The binder covers a long, helical face of Shewanella FliT, the flagellar biosynthesis chaperone for FliD. Leucines, isoleucines and other nonpolar side chains run along this surface, interspersed with polar and charged ones. The binder, a 66-residue minibinder, lays its first helix along the face and also reaches it from its second.

Target sequence: MDTNLETTNAKIEDLLNQIEQTAAENDDSDKLVLLLLDSIRERQISIDSMINDAVDDTFAPSLSKQLKLTESFSRRASQIMSHRQNLLNLKRTHQRQVKVYQNIDANR

Starting binder sequence: MSEKEYLRKQQIRFLYYVVRYRLEIRRARRAAAGAGAGGAAAEEEELEFDEALEEELEELEEELAA

Predicted starting complex, target first:
Amino acid sequence: MDTNLETTNAKIEDLLNQIEQTAAENDDSDKLVLLLLDSIRERQISIDSMINDAVDDTFAPSLSKQLKLTESFSRRASQIMSHRQNLLNLKRTHQRQVKVYQNIDANR
Amino acid sequence: MSEKEYLRKQQIRFLYYVVRYRLEIRRARRAAAGAGAGGAAAEEEELEFDEALEEELEELEEELAA
Repeated sequence: MDTNLETTNAKIEDLLNQIEQTAAENDDSDKLVLLLLDSIRERQISIDSMINDAVDDTFAPSLSKQLKLTESFSRRASQIMSHRQNLLNLKRTHQRQVKVYQNIDANR
Repeated sequence: MSEKEYLRKQQIRFLYYVVRYRLEIRRARRAAAGAGAGGAAAEEEELEFDEALEEELEELEEELAA
């Protein structure tokens, strides 16, 4: 139906793939997330337009398709970004500093 | 809730989550890089951009609550 929506869906899929393959600390990763956000904002506009044009039940399969895609995109993004946040936390020196405090102060 | 309302809300939640994630990561990277990063002008630009993301999050939260 709306080729702009399907083009935007393909862009989001491609960006999620690229983000998944890019290291979290890489500067390109931040640029990819920015492009993803722009594509999600485009998708918001397209979804609002589709909803406003859906005047009867013949649009129900299209609505259901986009709902499933929206949930799939959210789940995938959450998994990738949670994994990357965990990797950043594991590399931070704060974990080493907490252990040092525990060895010095807690042994009193 | 109608399927249209549900789809609209789920799309808003998708956007909200990724905007929030971007803000959180920017803050975490700045905290990790703390020493010796750019001058006050560069930091000011970063904080201004973060404020814009916070404003976007507030707008999205209002839409989700409506």

Every structure and every effect on binding described here is a computational prediction, not a measurement. Each step makes substitutions in the template, meaning the best binder so far, and is compared with it.

Step 1. What happens on changing glutamate 3 to isoleucine and tyrosine 21 to aspartate? Glu3 touches target Leu63 and hydrogen-bonds to the Ser64 backbone, while Tyr21 rests against target Val33 and Met81.

Result: Computed binding goes up, and this design becomes the template. Ile3 lies against target Leu63 and Ser64, and Asp21 keeps only Met81. A nonpolar side chain may suit the leucine better, but neither substitution is tested alone.

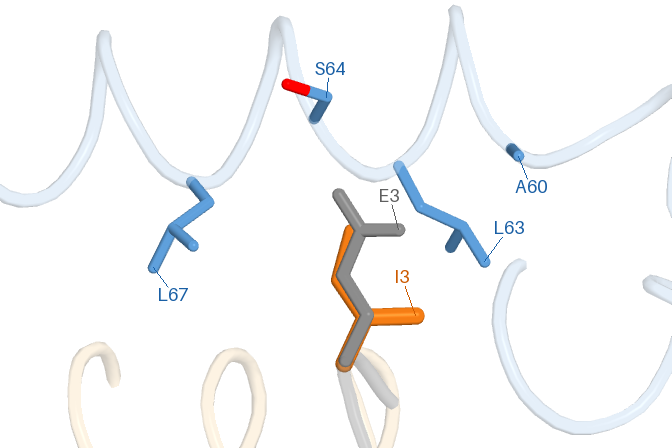
Glutamate 3 to isoleucine near target Leu63 and Ser64, with the old side chain gray, the new one orange and target residues blue. Each close-up shows one of several predicted models, with close polar atoms joined by dashes; only those that persist from model to model count as bonds in the text.

Step 2. How does the binder fare with glutamine 11 to phenylalanine and glutamate 24 to alanine? Gln11 hydrogen-bonds to target Arg43 and the Ile40 backbone and touches Gln44; Glu24 grazes target Gln85.

Result: It ranks far lower, and the calculation cannot place it reliably on the target. Phenylalanine cannot form glutamine's side-chain hydrogen bonds, a plausible cause, although Ala24 may contribute.

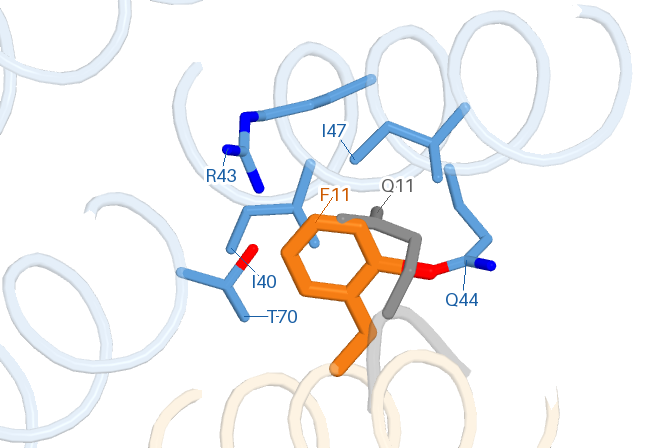
Glutamine 11 to phenylalanine, with target Ile40, Arg43 and Gln44.

Step 3. What about glutamine 11 to arginine with glutamate 56 to glutamine? Gln11 bonds to target Ile40 and Arg43, and Glu56, on the second helix, forms a salt bridge with target Arg41.

Result: The pair is strongly disfavored by the calculation, leaving the binding arrangement uncertain. Both substitutions make the binder more positive near target arginines, which may cause repulsion.

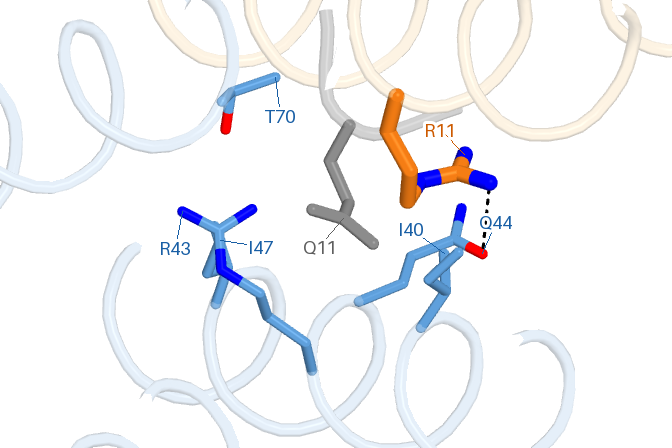
Glutamine 11 to arginine, beside target Ile40, Arg43 and Gln44.

Step 4. Does changing glutamate 24 to asparagine matter? Glu24 makes only glancing contact with target Gln85.

Result: The variant outperforms the template in silico and replaces it. Asn24 still only grazes Gln85, while binder Arg29 gains contact with target Leu88. The contacts at position 24 do not explain the gain.

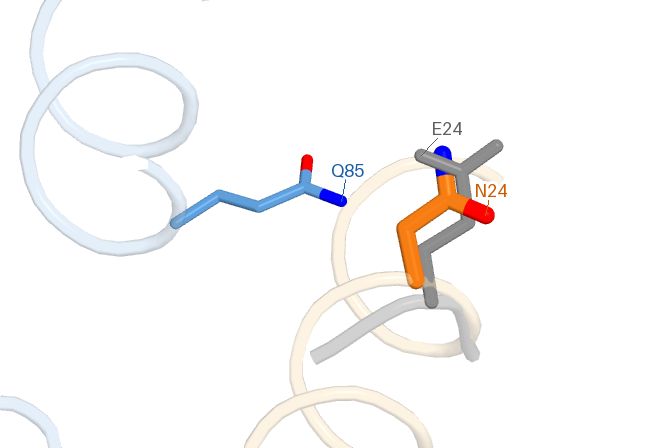
Glutamate 24 to asparagine, next to target Gln85.

Step 5. What follows from arginine 8 to lysine and phenylalanine 14 to leucine? Arg8 forms a salt bridge with target Asp48 and touches Ile51. Phe14 sits among target Ile12, Ile40, Thr70, Phe73 and Ser74.

Result: Computed binding is about the same, so the template stays. Lys8 only skims its former partners, and Leu14 keeps all but target Ile12. Leucine probably preserves enough nonpolar bulk for this pocket.

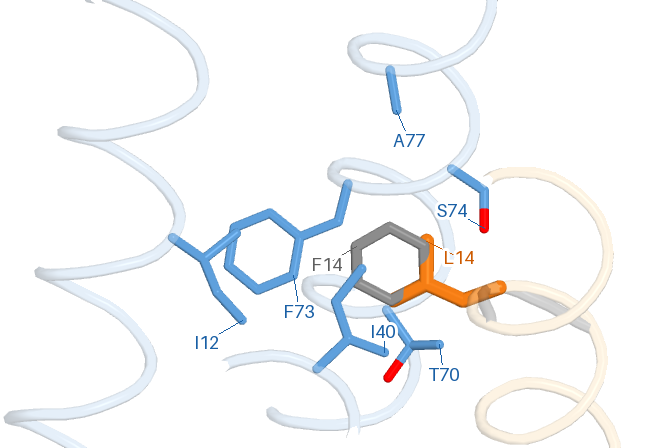
Phenylalanine 14 to leucine, among target Ile12, Ile40, Thr70, Phe73 and Ser74.

Step 6. What is the effect of isoleucine 12 to lysine and leucine 15 to lysine? Ile12 brushes target Gln44, and Leu15 lies against target Ile40 and Arg41.

Result: Computed binding goes down sharply. Lys12 remains at the fringe, while Lys15 keeps target Ile40 but brings a positive charge close to Arg41. Repulsion may contribute, though the two lysines cannot be judged separately.

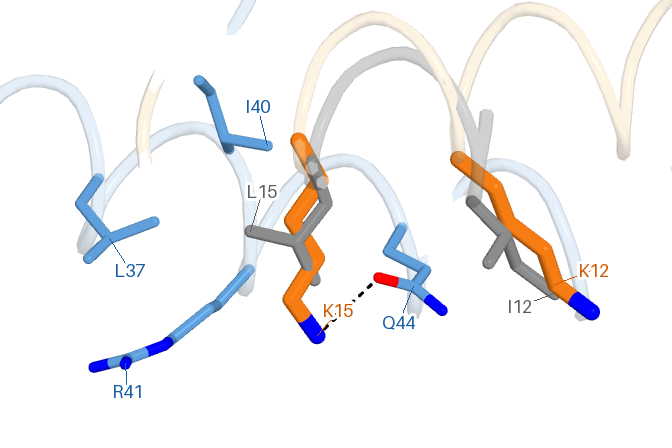
Leucine 15 to lysine and isoleucine 12 to lysine, with target Ile40, Arg41 and Gln44.

Step 7. How does leucine 15 to arginine do alone? It replaces the same nonpolar contact with target Ile40 and Arg41.

Result: This design ranks lower. Arg15 touches target Ile40 but sits near the like charge of Arg41, and binder Leu7 and Arg8 lose contacts. Uncompensated repulsion may be shifting the helix.

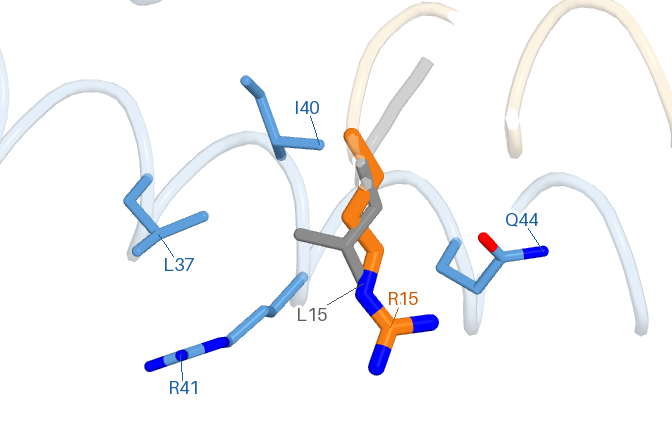
Leucine 15 to arginine, near target Ile40 and Arg41.

Step 8. What comes of arginine 8 to isoleucine? Arg8 pairs with target Asp48 and leans on Ile51.

Result: The ranking hardly moves, and the template is kept. Ile8 retains target Ile51 without the salt bridge, suggesting, as step 5 does, that this charge pair adds little.

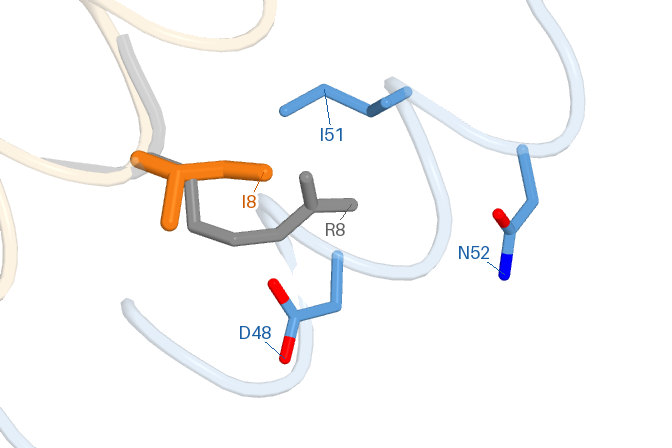
Arginine 8 to isoleucine, beside target Asp48 and Ile51.

Step 9. What if leucine 15 to valine is combined with glutamate 56 to proline? Leu15 touches target Ile40 and Arg41, and Glu56 pairs with that same arginine.

Result: The combination underperforms in silico by a wide margin. Val15 scarcely reaches the target, Pro56 has no stable contact, and binder Gln11 loses its hydrogen bonds. Valine's shorter reach and proline's tendency to disrupt helices could both be responsible.

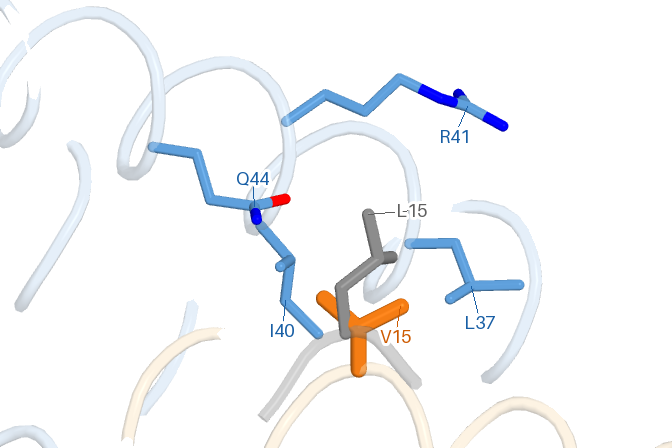
Leucine 15 to valine, with target Ile40, Arg41 and Gln44.

Step 10. How does the interface respond to leucine 7 to methionine? Leu7 nestles among target Ile47, Ile51, Leu63, Gln66 and Leu67.

Result: Computed binding goes down. Met7 keeps only the target leucines, and binder Ile3 loses its contacts. Although both side chains are nonpolar, branched leucine seems to fit this patch better than the longer, more flexible methionine.

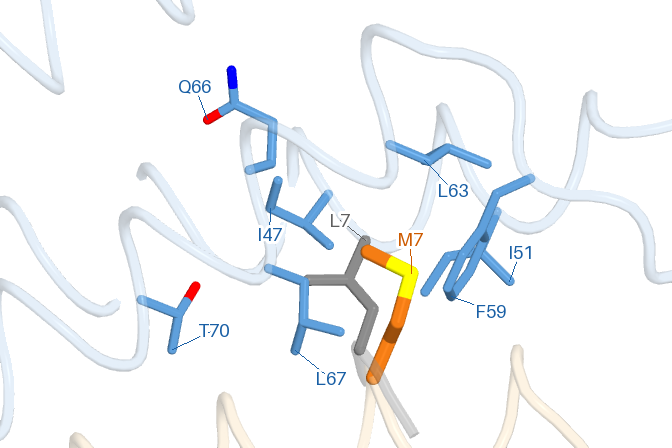
Leucine 7 to methionine, among target Ile47, Ile51, Leu63 and Leu67.

Step 11. What happens when leucine 15 to arginine comes with arginine 22 to tyrosine? Leu15 touches target Ile40 and Arg41; Arg22 forms a salt bridge with target Asp30 and contacts Val33 and Leu34.

Result: The calculation favors the pair, and both enter the template. Tyr22 spreads across target Asp30, Val33, Leu34 and Met81. Arg15 touches target Ile40 and Arg41, still near a like charge, but hydrogen-bonds to Gln44. Only Tyr22 distinguishes this design from step 7, so it accounts for the reversal, probably by covering a largely nonpolar patch with its ring.

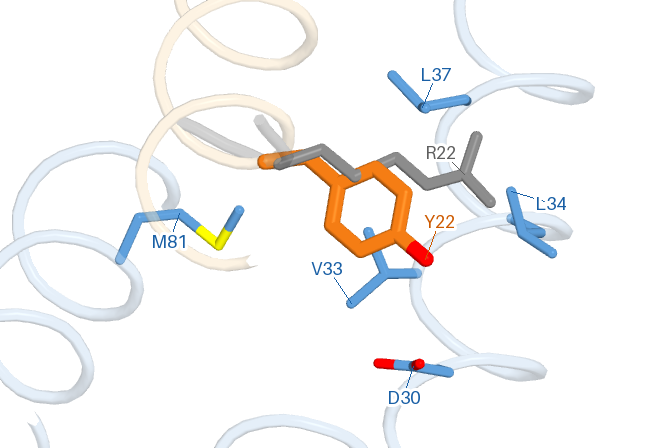
Arginine 22 to tyrosine, with target Asp30, Val33, Leu34 and Met81.

Step 12. Does glutamate 56 to aspartate make a difference? Glu56 holds the salt bridge to target Arg41.

Result: The variant ranks lower. Asp56 makes no lasting target contact, and binder Tyr22 loses target Met81. Aspartate carries the same charge but is one carbon shorter, probably too short to reach the arginine.

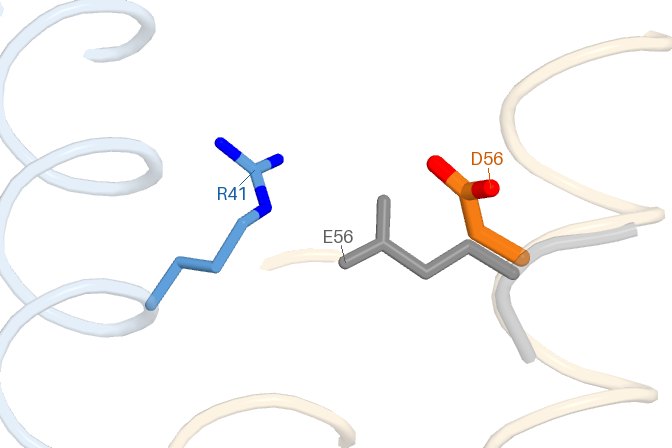
Glutamate 56 to aspartate, near target Arg41.

Step 13. What about arginine 29 to lysine with glutamate 56 to arginine? The old residues form salt bridges with target Asp30 and Arg41, respectively.

Result: Computed binding is essentially unchanged, and the template stands. Arg56 has no steady partner, while Lys29 keeps target Asp30, touches Leu88 and hydrogen-bonds to the Ala24 backbone. These gains may offset the lost bridge, which is evidently not indispensable in the model.

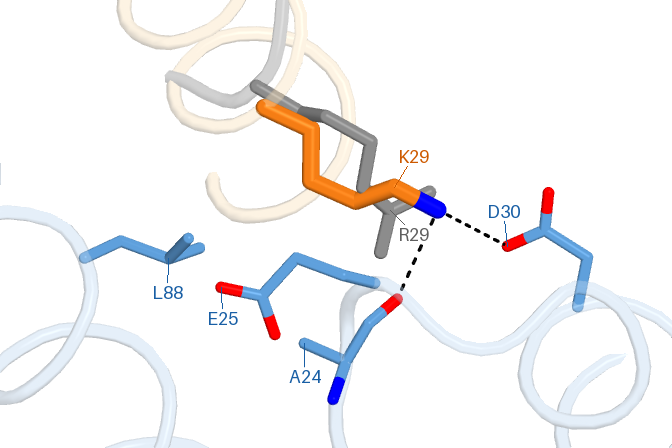
Arginine 29 to lysine, with target Ala24, Asp30 and Leu88.

Step 14. What do tyrosine 6 to phenylalanine and glutamate 63 to aspartate do together? Tyr6 rests on target Leu67, and binder Glu63 hydrogen-bonds to target Gln44.

Result: The design ranks about level with the template and is not adopted. Phe6 keeps target Leu67, while Asp63 only brushes Gln44. Neither the hydroxyl at position 6 nor that hydrogen bond appears crucial.

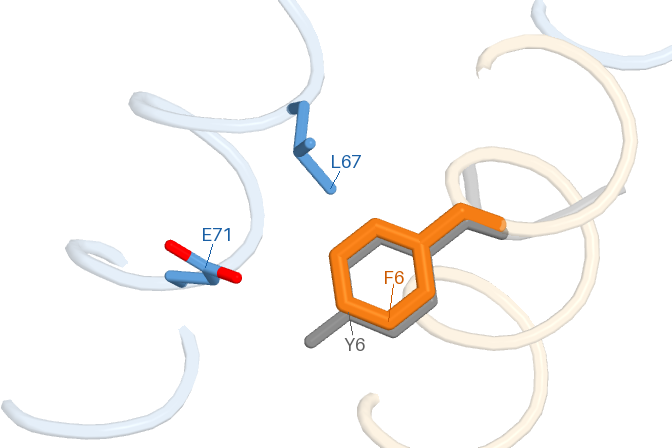
Tyrosine 6 to phenylalanine, beside target Leu67 and Glu71.

Step 15. How do leucine 7 to valine and arginine 29 to lysine fare? Leu7 contacts target Ile47, Ile51, Leu63, Gln66 and Leu67, and Arg29 pairs with target Asp30.

Result: The calculation shows no clear preference, so the template remains. Val7 reaches only target Ile51 and Leu63, and Lys29 trades Asp30 for Leu88. The contacts do not explain why the reduced packing is tolerated here but not in step 10.

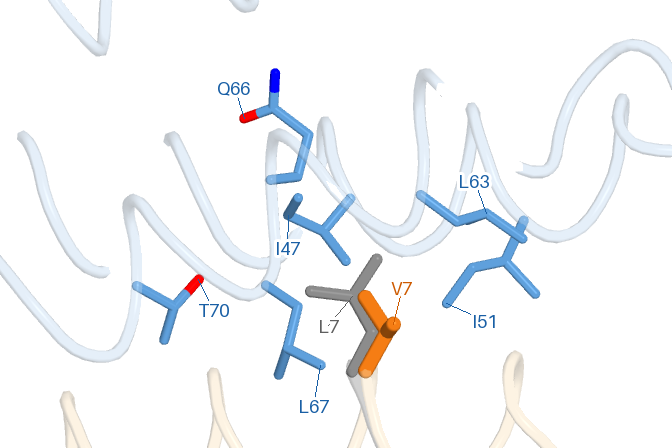
Leucine 7 to valine, among target Ile47, Ile51, Leu63 and Leu67.

Step 16. What follows from glutamine 11 to arginine and tyrosine 22 to valine? Gln11 hydrogen-bonds to target Ile40 and Arg43 and touches Gln44 and Ile47. Tyr22 covers target Asp30, Val33, Leu34 and Met81.

Result: Computed binding goes down steeply. Arg11 gives up the hydrogen bonds, touching target Ile47 and Thr70 and pairing with Asp48, while Val22 retains only Leu34. Either loss could matter.

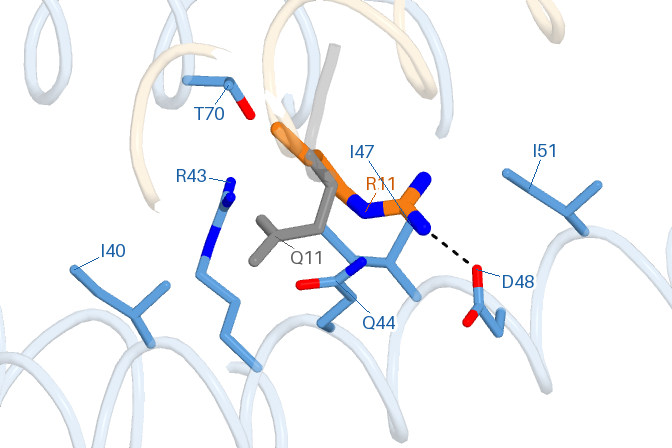
Glutamine 11 to arginine, with target Arg43, Ile47, Asp48 and Thr70.

Step 17. What is the effect of phenylalanine 14 to glutamine and arginine 29 to asparagine? Phe14 occupies the pocket lined by target Ile12, Ile40, Thr70, Phe73 and Ser74, and Arg29 pairs with target Asp30.

Result: The design underperforms in silico. Gln14 loses target Ile12 and Phe73, Asn29 touches Leu88 instead of Asp30, and binder Gln11 loses its bond to the target backbone. A polar amide probably suits the pocket less well than phenylalanine or leucine, though its effect is not isolated.

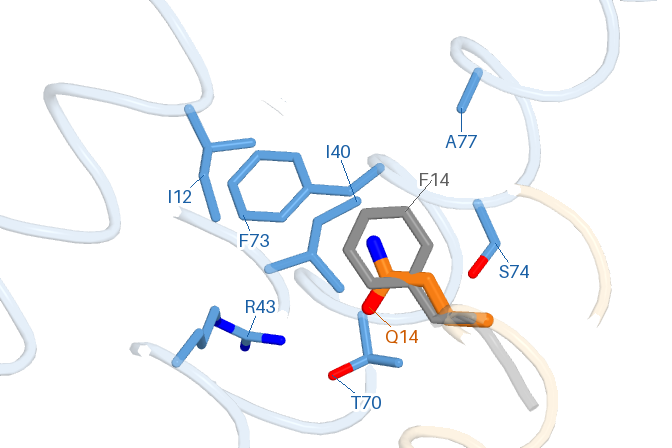
Phenylalanine 14 to glutamine, among target Ile12, Ile40, Thr70 and Phe73.

Step 18. What does glutamine 11 to arginine do by itself? Gln11 bonds to target Arg43 and the Ile40 backbone, alongside Gln44 and Ile47.

Result: It is heavily disfavored by the calculation. Arg11 touches target Gln44 and Ile47 and forms a salt bridge with Asp48, but the original hydrogen bonds are gone. A new charge pair apparently cannot replace a well-placed neutral amide, and this substitution could suffice to explain the losses in steps 3 and 16.

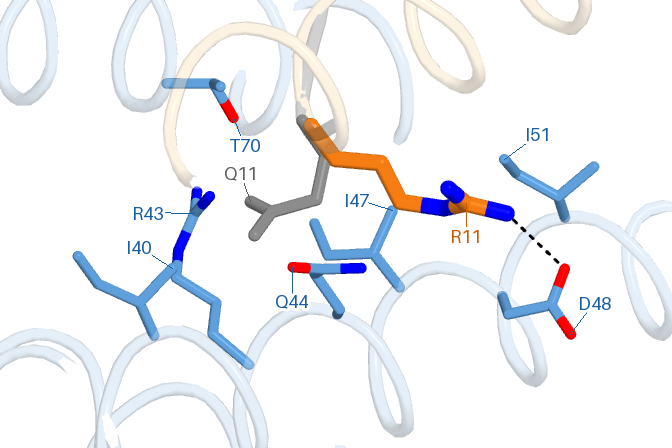
Glutamine 11 to arginine, near target Ile40, Arg43, Gln44 and Asp48.

The best design overall is the template from step 11, which ranks far higher than the start and has a confidently predicted interface. It carries glutamate 3 to isoleucine, leucine 15 to arginine, tyrosine 21 to aspartate, arginine 22 to tyrosine and glutamate 24 to asparagine.

Final binder sequence: MSIKEYLRKQQIRFRYYVVRDYLNIRRARRAAAGAGAGGAAAEEEELEFDEALEEELEELEEELAA

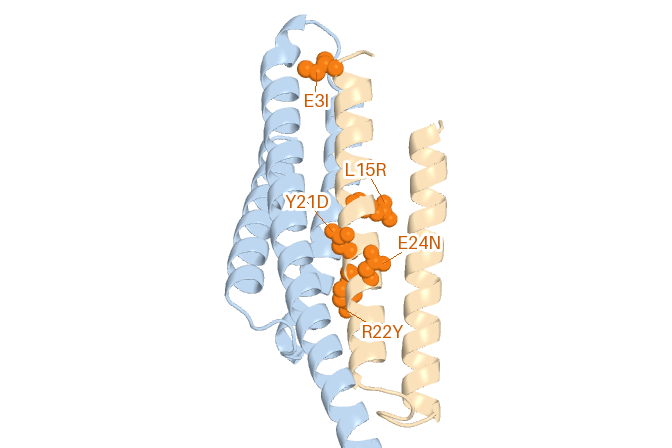
The whole final complex, with the target pale blue, the binder pale orange and side chains that differ from the start as orange spheres.

For this target, the predictions favor a helix with nonpolar contacts on either side of a precise polar anchor. That anchor is binder Gln11, bonded to target Arg43 and the Ile40 backbone. Around it they favor leucine at binder position 7, facing target Ile47, Ile51 and Leu63; phenylalanine or perhaps leucine at 14, facing Ile40 and Phe73; and tyrosine at 22, over Val33, Leu34 and Met81. Asparagine is preferred to glutamate at 24, and glutamate to aspartate at 56, opposite target Arg41. Binder Ile3 and Asp21 are supported only as a pair, while positions 6, 8, 29 and 63 appear more permissive.

The calculations argue against arginine at binder position 11 and methionine at 7. On the weaker evidence of paired substitutions, they also discourage phenylalanine at 11, glutamine at 14, valine at 15 or 22, and proline at 56. Positive charge at 15, beside target Arg41, calls for care: among the designs tried, it is favored only as arginine together with Tyr22.